# A nanobody against the sulfur carrier subunit of molybdopterin synthase

The starting design was a nanobody that lay across strands and neighbouring loops of its target, the bacterial molybdopterin synthase sulfur carrier subunit.

Target sequence: MKVTFRAFADLREIIGAREKDLSLPEGETVGGLLKGLCEAHSGLERKIFDAPGRIKPFIIVLKNGRSINSLQNLDTVIDEGDVIALFPPIAGG

Starting nanobody: EVQLVESGGGVVQPGGSLRLSCAASGFTIGDDIMYWYRQAAGIERELIAYILPDDTIEYVDSVKGRFTISRDNSENTMYLQMNSLRAEDTGLYYCARLNILRALNGEDDDEFYHWGQGTLVTVSS

The predicted pose of the binder on its target:
């Protein structure tokens, strides 16, 4: 299935792009997407996780504009055409 | 025009309380990510709290249990209730906004973040 991932602020530099078009297995979750990105991009895991399976408090993850905290967190299932956005804390503009 | 205007700062003794306000105009405060930051002299701004449209709230550990973020959509205003203030809380406090719809539409536009001018909080005896 086709999914758009968007990175902002200093995460863009680690990923090397503002967005990535991803082909994911059917039934993939937000947690699985993030794990795959961390395996592909050195330094990303340290920026977004403070423990295995635990996103840092100030990392905001949206599925189509909706926080995963109001969904199923990392177990949130991704659907065809979804936009997953990741926002780190922003220092000074 | 988007504006954010902070108020409520002042001088307070350690252990005291202040309530900061962030009055927004040019957008609906409940539709976007809203942040509180602070900046002590000689240091970069520090994110201290945020609130999402779904009322998800997070705080930095140093203010948890002492600070409370809230939002009044009818007044288009966000608040920061600051209790048990300490000297290290001294600084310039800013609110900030991220336009979710603009960010999600893939716009490469410097204007989807907006900042206020700040309100000064001084904690000293």
């Amino acid at each position: 299935m086709k999914v758009t991932f968007r990175a902002f602020a200093d995460l863009r530099e680690i990923i090397g792009a503002r967005e990535k078009d991803l082909s994911l297995p059917e039934g993939e979750t937000v947690g699985g997407l993030l794990k795959g990105l961390c395996e592909a991009h050195s330094g990303l895991e340290r920026k977004i996780f403070d423990a295995p399976g635990r996103i840092k408090p100030f990392i905001i993850v949206l599925k189509n504009g909706r926080s995963i905290n109001s969904l199923q967190n990392l177990d949130t299932v991704i659907d065809e055409g979804d936009v997953i956005a990741l926002f780190p804390p922003i220092a000074g503009g | 025009e988007v504006q954010l205007v902070e108020s409520g700062g002042g001088v307070v003794q350690p252990g005291g309380s202040l309530r900061l306000s962030c009055a927004a105009s040019g957008f609906t405060i409940g539709d976007d990510i809203m942040y509180w930051y602070r900046q002590a002299a000689g240091i970069e701004r520090e994110l201290i709290a945020y609130i999402l449209p779904d009322d998800t709230i997070e705080y930095v550990d140093s203010v948890k249990g002492r600070f409370t973020i809230s939002r009044d959509n009818s007044e288009n205003t966000m608040y920061l209730q600051m209790n048990s203030l300490r000297a290290e809380d001294t600084g310039l406090y800013y609110c900030a906004r991220l336009n979710i719809l603009r960010a999600l539409n893939g716009e490469d536009d410097d204007e989807f973040y907006h900042w206020g001018q700040g309100t000064l909080v001084t904690v000293s005896s």

Residues are numbered sequentially along each chain, without an antibody numbering scheme. All structures and binding outcomes here are computed predictions, with no experimental measurements behind them.

Ile33 in CDR1 and Tyr50 and Leu52 in CDR2 gathered around target Ile60. CDR3 covered target Phe8 and Phe87 and formed salt bridges to target Arg12 and Arg18, while framework residues met the target's C-terminal tail. Each variant was made from, and compared with, the best design so far, called the parent sequence.

## 1. L104H and G106W

These two CDR3 mutations were predicted to diminish binding and were dropped. Leu104 had grazed a patch including target Val83 and Ala85, and the Gly106 backbone had hydrogen-bonded to target Arg18. The variant could not be placed reliably, so a poorly suited histidine or a crowded tryptophan remained only possible explanations.

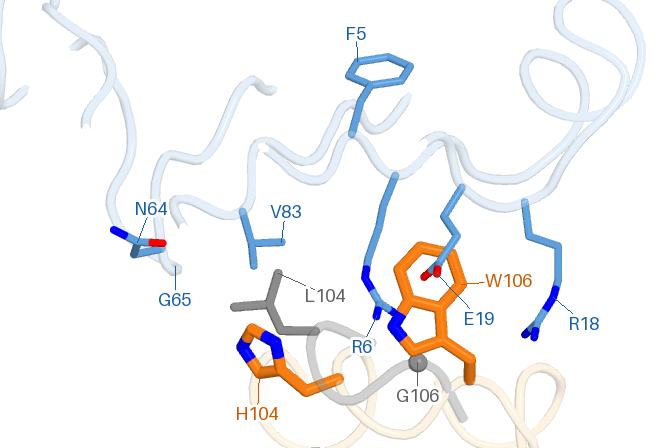
L104H and G106W laid onto the parent's pose near target Arg6, Arg18 and Val83, with old side chains gray, new ones orange and target residues blue. Here and below, any dashes link polar atoms that lie close in one sampled model; the discussion ignores those that don't recur across predictions.

## 2. N105Y and E107W

This CDR3 pair came out ahead in the prediction and entered the parent sequence. Asn105 had brushed target Arg6, and tyrosine extended that light contact to target Asn64 and Val83. Position 107 stayed at the fringe of target Arg18. Binder Ala103 gained a backbone hydrogen bond to target Arg6, suggesting a better-seated loop, though neither mutation could be credited alone.

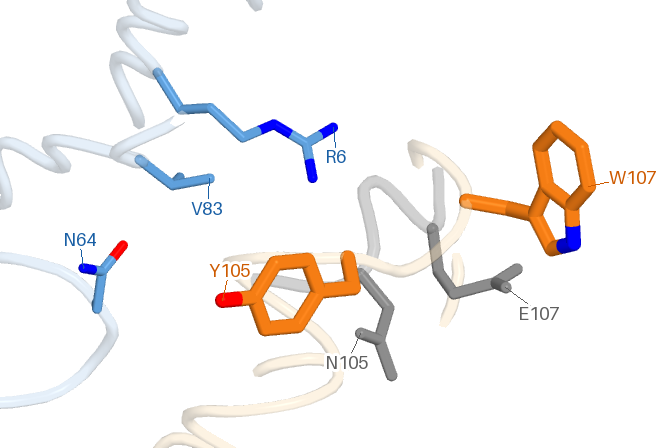
N105Y and E107W with target Arg6, Asn64 and Val83.

## 3. Y105E and F112L

Predicted binding was about the same with these CDR3 mutations, and the parent sequence stood. Glu105 kept only a glancing contact with target Arg6, while Leu112 took over the packing against target Phe8. Binder Ile100 and Leu104 gained contact with target Gly65, and Leu104 with target Val83, perhaps offsetting the loss of two rings.

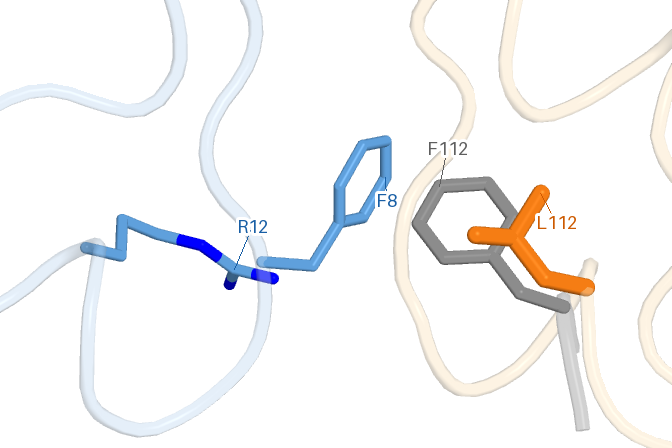
F112L with target Phe8 and Arg12.

## 4. L52I and Y113T

The variant was predicted to bind worse and was set aside. In CDR2, Leu52 had rested on target Ile60, whereas isoleucine met target Ser67 instead. In CDR3, Thr113 preserved tyrosine's contact with target Ile90. Exchanging a hydrophobic partner for a polar one at position 52 was a plausible cost, but the smaller threonine may also have contributed.

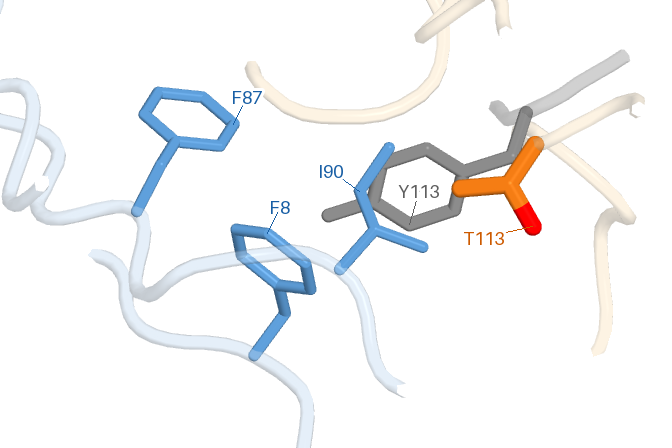
Y113T with target Phe8, Phe87 and Ile90.

## 5. E58P

Proline at this CDR2 position came out behind in the prediction and was not kept. Binder Glu58 had lain against target Phe58, but proline only skimmed that residue and target Pro57. Its short ring probably lacked the reach of glutamate, and may also have constrained the backbone.

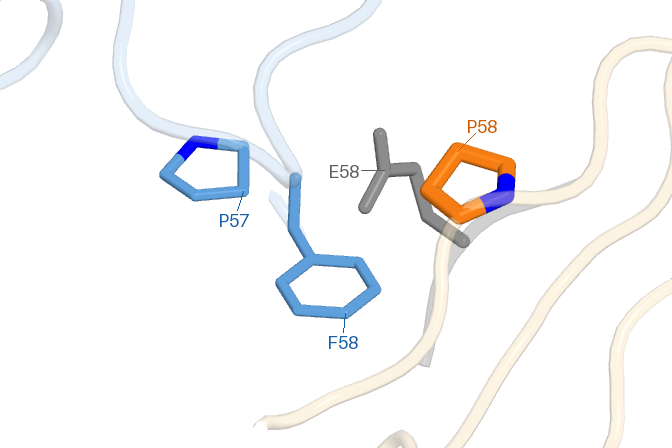
E58P with target Pro57 and Phe58.

## 6. E111N

This CDR3 mutation left predicted binding essentially unchanged and was not adopted. Neither glutamate nor asparagine made a lasting contact with the target, so the charge removed apparently contributed little to the interface.

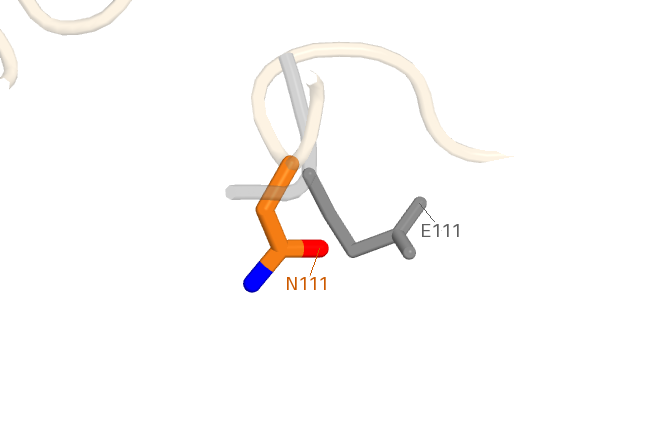
E111N, with no target residue near enough to be drawn.

## 7. L104M

Methionine at this CDR3 position was predicted to boost binding and was carried forward. Leu104 had leaned on target Asn64 and made a backbone hydrogen bond to target Arg6. Met104 kept both and also reached target Leu62, Gly65, Val83 and Ala85. Its longer, unbranched chain probably followed this largely nonpolar surface more closely. Elsewhere, binder Ile100 gained contact with target Gly65, while binder Tyr35 left target Ile90.

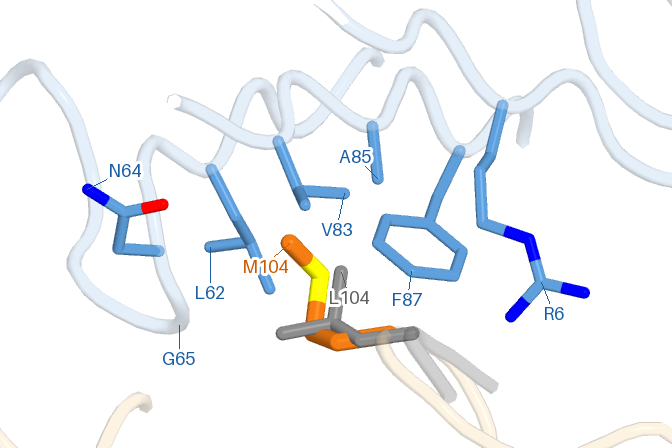
L104M with target Arg6, Leu62, Asn64, Gly65, Val83 and Ala85.

## 8. Y50W and Y113E

Together these mutations were predicted to diminish binding, and both were discarded. Trp50 still touched target Phe58 and Ile60 but lacked tyrosine's hydrogen bond to the target Pro57 backbone, and binder Leu52 lost contact with target Ile60. Glu113 remained against target Ile90. Crowding by the larger ring, or a charge beside a hydrophobic residue, could have been responsible.

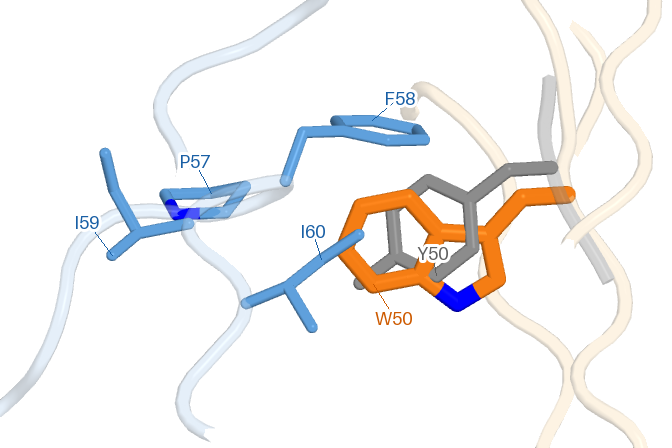
Y50W with target Pro57, Phe58, Ile59 and Ile60.

## 9. M104L and G106S

This variant fell behind in the prediction, so Met104 and Gly106 stayed. Both positions retained their backbone hydrogen bonds to target Arg6, but leucine gave up methionine's broad packing. That agreed with variant 7 and pointed to position 104, although a further cost from serine could not be excluded.

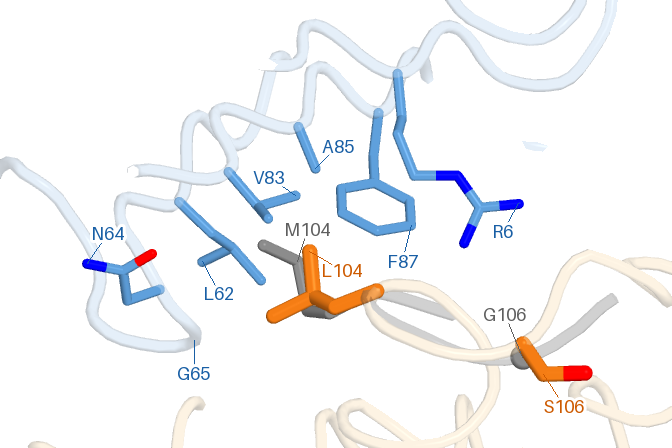
M104L and G106S with target Arg6, Leu62, Asn64, Val83 and Ala85.

## 10. I33M

With methionine in CDR1, the nanobody was predicted to bind worse, and Ile33 was retained. Met33 kept the contact with target Ile60 and added target Phe87, but binder Ile100 came away from target Leu62. The longer chain may have won its new contact at the expense of neighbouring packing.

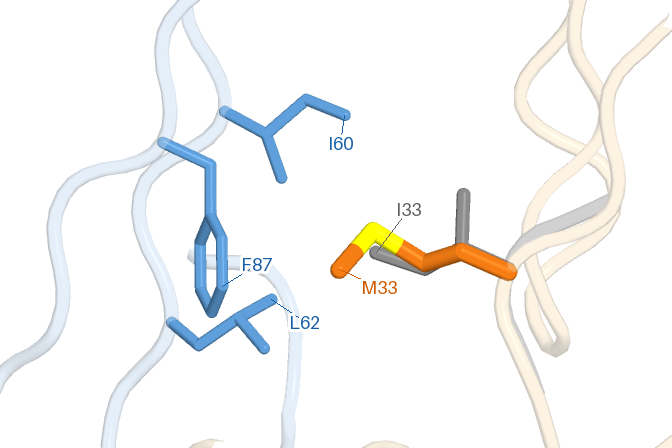
I33M with target Ile60, Leu62 and Phe87.

## 11. Y113V

Valine made little difference to the prediction and was not taken up. It met target Ile90 as tyrosine had, and binder Tyr35 regained contact with the same residue. A small hydrophobic side chain thus seemed adequate here, possibly with help from Tyr35.

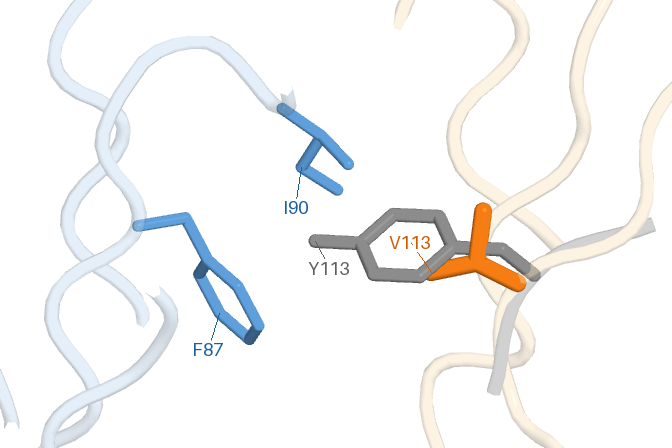
Y113V with target Phe87 and Ile90.

## 12. D109E and Y113V

The pair came out level in the prediction, leaving the parent sequence in place. In CDR3, Asp109 had formed salt bridges with target Arg12 and Arg18. The longer glutamate kept only the first, but touched target Phe8 and hydrogen-bonded to the target Ala9 backbone. Val113 behaved as before, so the gains and losses at position 109 apparently balanced.

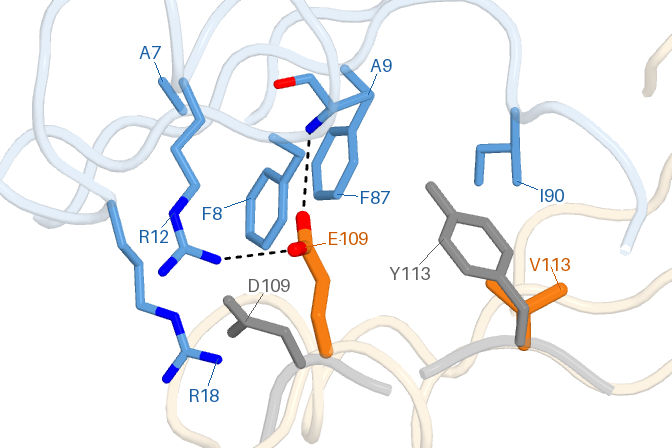
D109E and Y113V with target Phe8, Ala9, Arg12, Arg18 and Ile90.

## 13. I100L

This CDR3 mutation was predicted to diminish binding and was rejected. Ile100 had sat against target Leu62 and Gly65, which leucine scarcely reached. Binder Asp54 and Glu58 also lost their packing on target Ser70 and Pro57, respectively. Because the two side chains are isomers, the position of the branch probably mattered more than hydrophobicity.

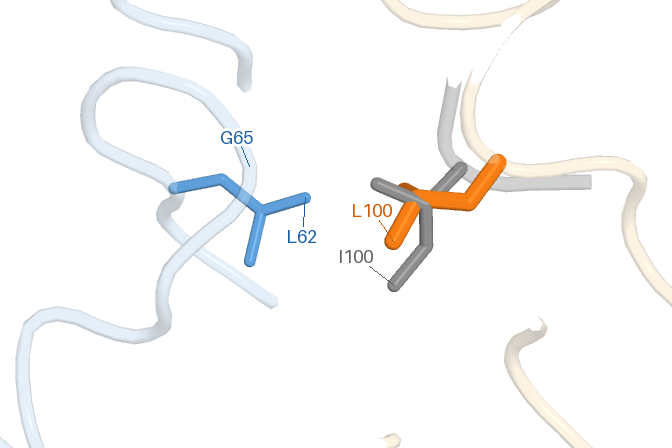
I100L with target Leu62 and Gly65.

## 14. Y50H

The histidine variant was predicted to bind better and became the parent sequence. His50 maintained contact with target Phe58 and Ile60 while giving up the hydrogen bond to the target Pro57 backbone, which was evidently dispensable. A smaller ring may have fitted more comfortably, but the contacts alone did not explain the gain.

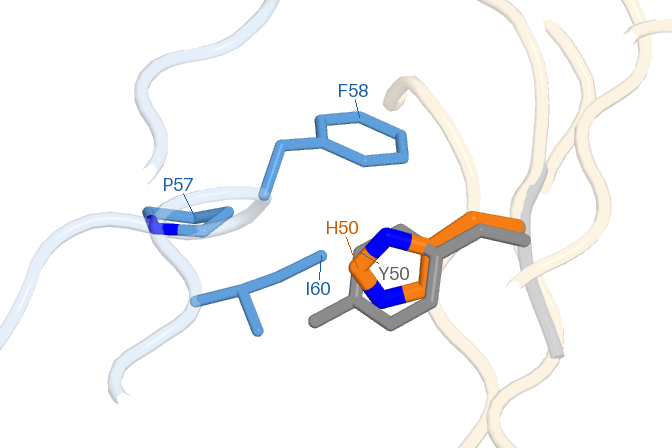
Y50H with target Pro57, Phe58 and Ile60.

## 15. A103Q

Glutamine in this CDR3 position came out behind in the prediction, and alanine stayed. Both residues lay on target Phe8 and Phe87 and made a backbone hydrogen bond to target Arg6. Although binder Asp54 gained a hydrogen bond to target Ser70, binder Ile100 and Tyr105 parted from target Gly65 and Val83, respectively. The added bulk may have shifted the loop.

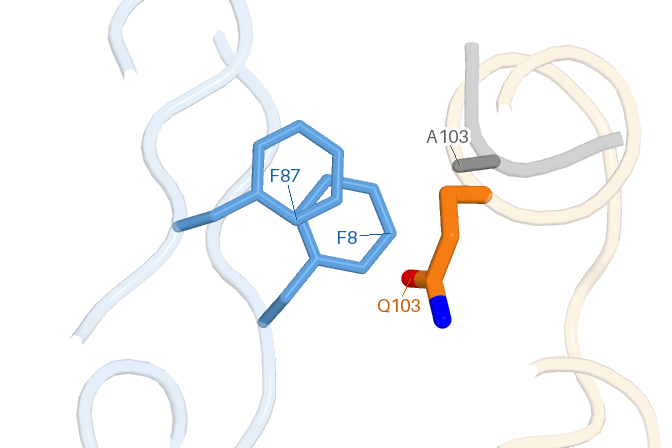
A103Q with target Phe8 and Phe87.

## 16. E58W and W107E

Predicted binding held steady, and neither mutation was kept. Trp58 covered target Pro57 and Phe58 as glutamate had. Position 107 lost its backbone hydrogen bond to target Arg18, binder Leu47 left target Phe58, and binder Trp115 left the target's tail. Either these contacts counted for little or the larger ring at position 58 compensated.

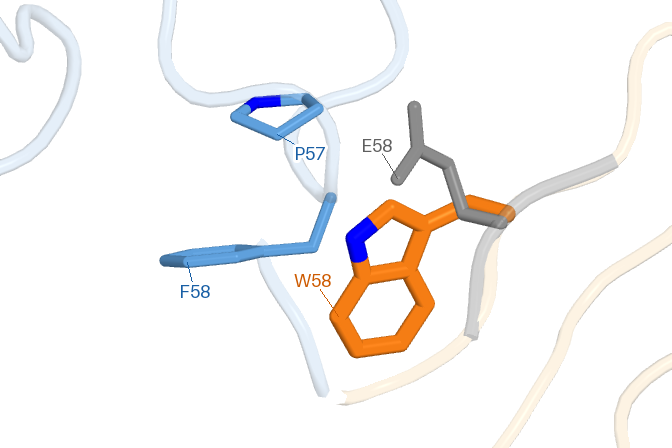
E58W with target Pro57 and Phe58.

## 17. F112Q

The prediction barely moved with glutamine, and the parent sequence was unchanged. Phe112 had rested against target Phe8, whereas Gln112 only brushed it and target Arg18. Binder Trp115 also lost target Gly93. The contact between the two phenyl rings therefore appeared inessential.

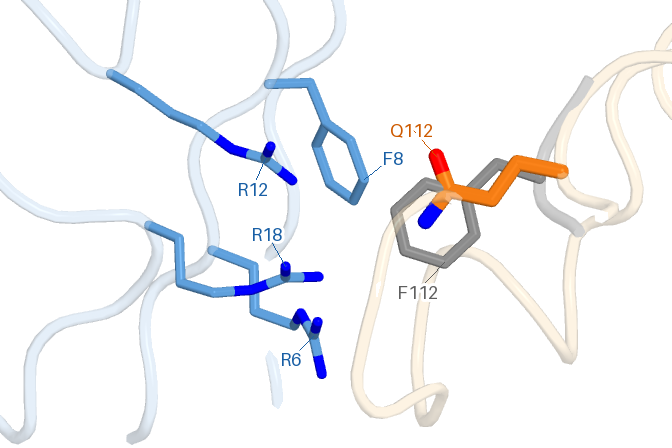
F112Q with target Arg6, Phe8, Arg12 and Arg18.

## 18. L52P and E58N

This CDR2 variant was predicted to bind far worse and was discarded. Pro52 lost leucine's contact with target Ile60 and found no stable replacement, and binder Asp54 no longer packed against target Ser70. Asn58 kept its contacts with target Pro57 and Phe58 and added a hydrogen bond to the backbone of the former. Proline, which can distort a loop, was the likelier cause, though it was not tested alone.

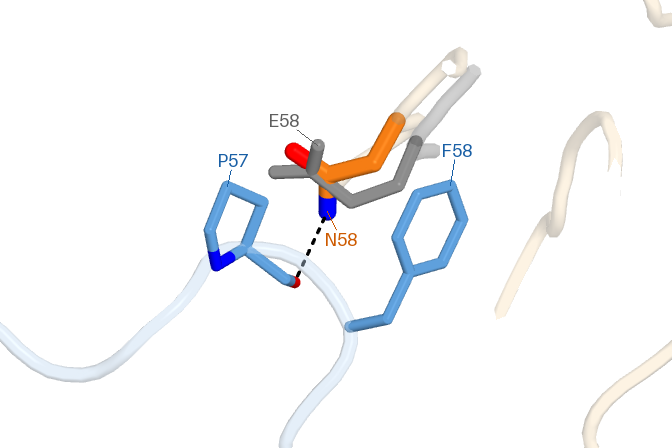
E58N with target Pro57 and Phe58.

## 19. F112Y and Y113W

These CDR3 mutations were predicted to boost binding, and both were kept. Their partners were unchanged, with Tyr112 on target Phe8 and Trp113 on target Ile90, while binder Trp115 lost target Gly93. The larger aromatic side chains may have covered the same surfaces more fully, but no new contact explained the gain or singled out either mutation.

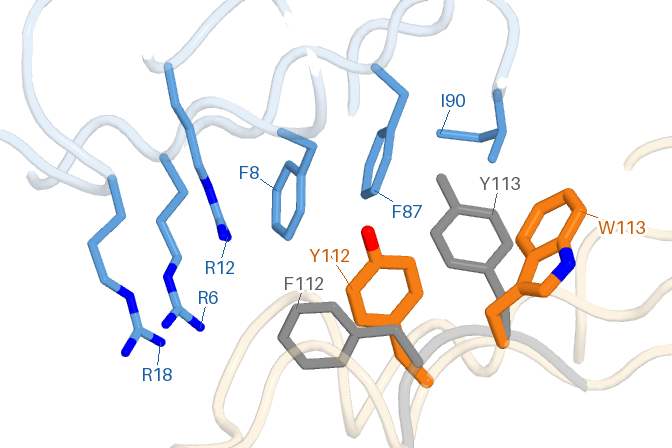
F112Y and Y113W with target Phe8, Arg12, Arg18, Phe87 and Ile90.

## The final design and what the target favors

Variant 19 was the best design overall, carrying Y50H, L104M, N105Y, E107W, F112Y and Y113W. It was predicted to bind far better than the starting nanobody, and its interface was modelled with confidence.

Final sequence: EVQLVESGGGVVQPGGSLRLSCAASGFTIGDDIMYWYRQAAGIERELIAHILPDDTIEYVDSVKGRFTISRDNSENTMYLQMNSLRAEDTGLYYCARLNILRAMYGWDDDEYWHWGQGTLVTVSS

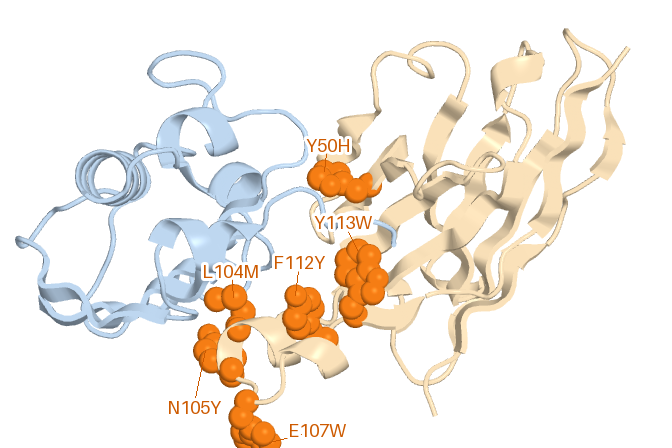
The final complex, with the target pale blue, the binder pale orange and side chains that differ from the start as orange spheres.

The predictions favored a CDR3 fitted closely to the target's strands: branched Ile100 on target Leu62 and Gly65, small Ala103 against target Phe8 and Phe87, and flexible Met104 reaching target Val83 and Ala85. Backbone hydrogen bonds from binder positions 103, 104 and 106 held target Arg6, and an acidic residue at 109 paired with target Arg12 and Arg18. Aromatic pairs were favored at binder positions 105 and 107 and at 112 and 113, although each position tolerated a nonaromatic residue in some variant.

Around target Phe58 and Ile60, the predictions preferred binder Ile33, a compact histidine ring at 50, Leu52, and a side chain at 58 long enough to reach the target's loop. Framework Tyr37, Arg45, Leu47 and Trp115 held the target's tail. The changes to avoid were proline at binder position 58 and probably 52, longer side chains at 33 or 103, and leucine at 100 or 104, where even a conservative exchange diminished predicted binding.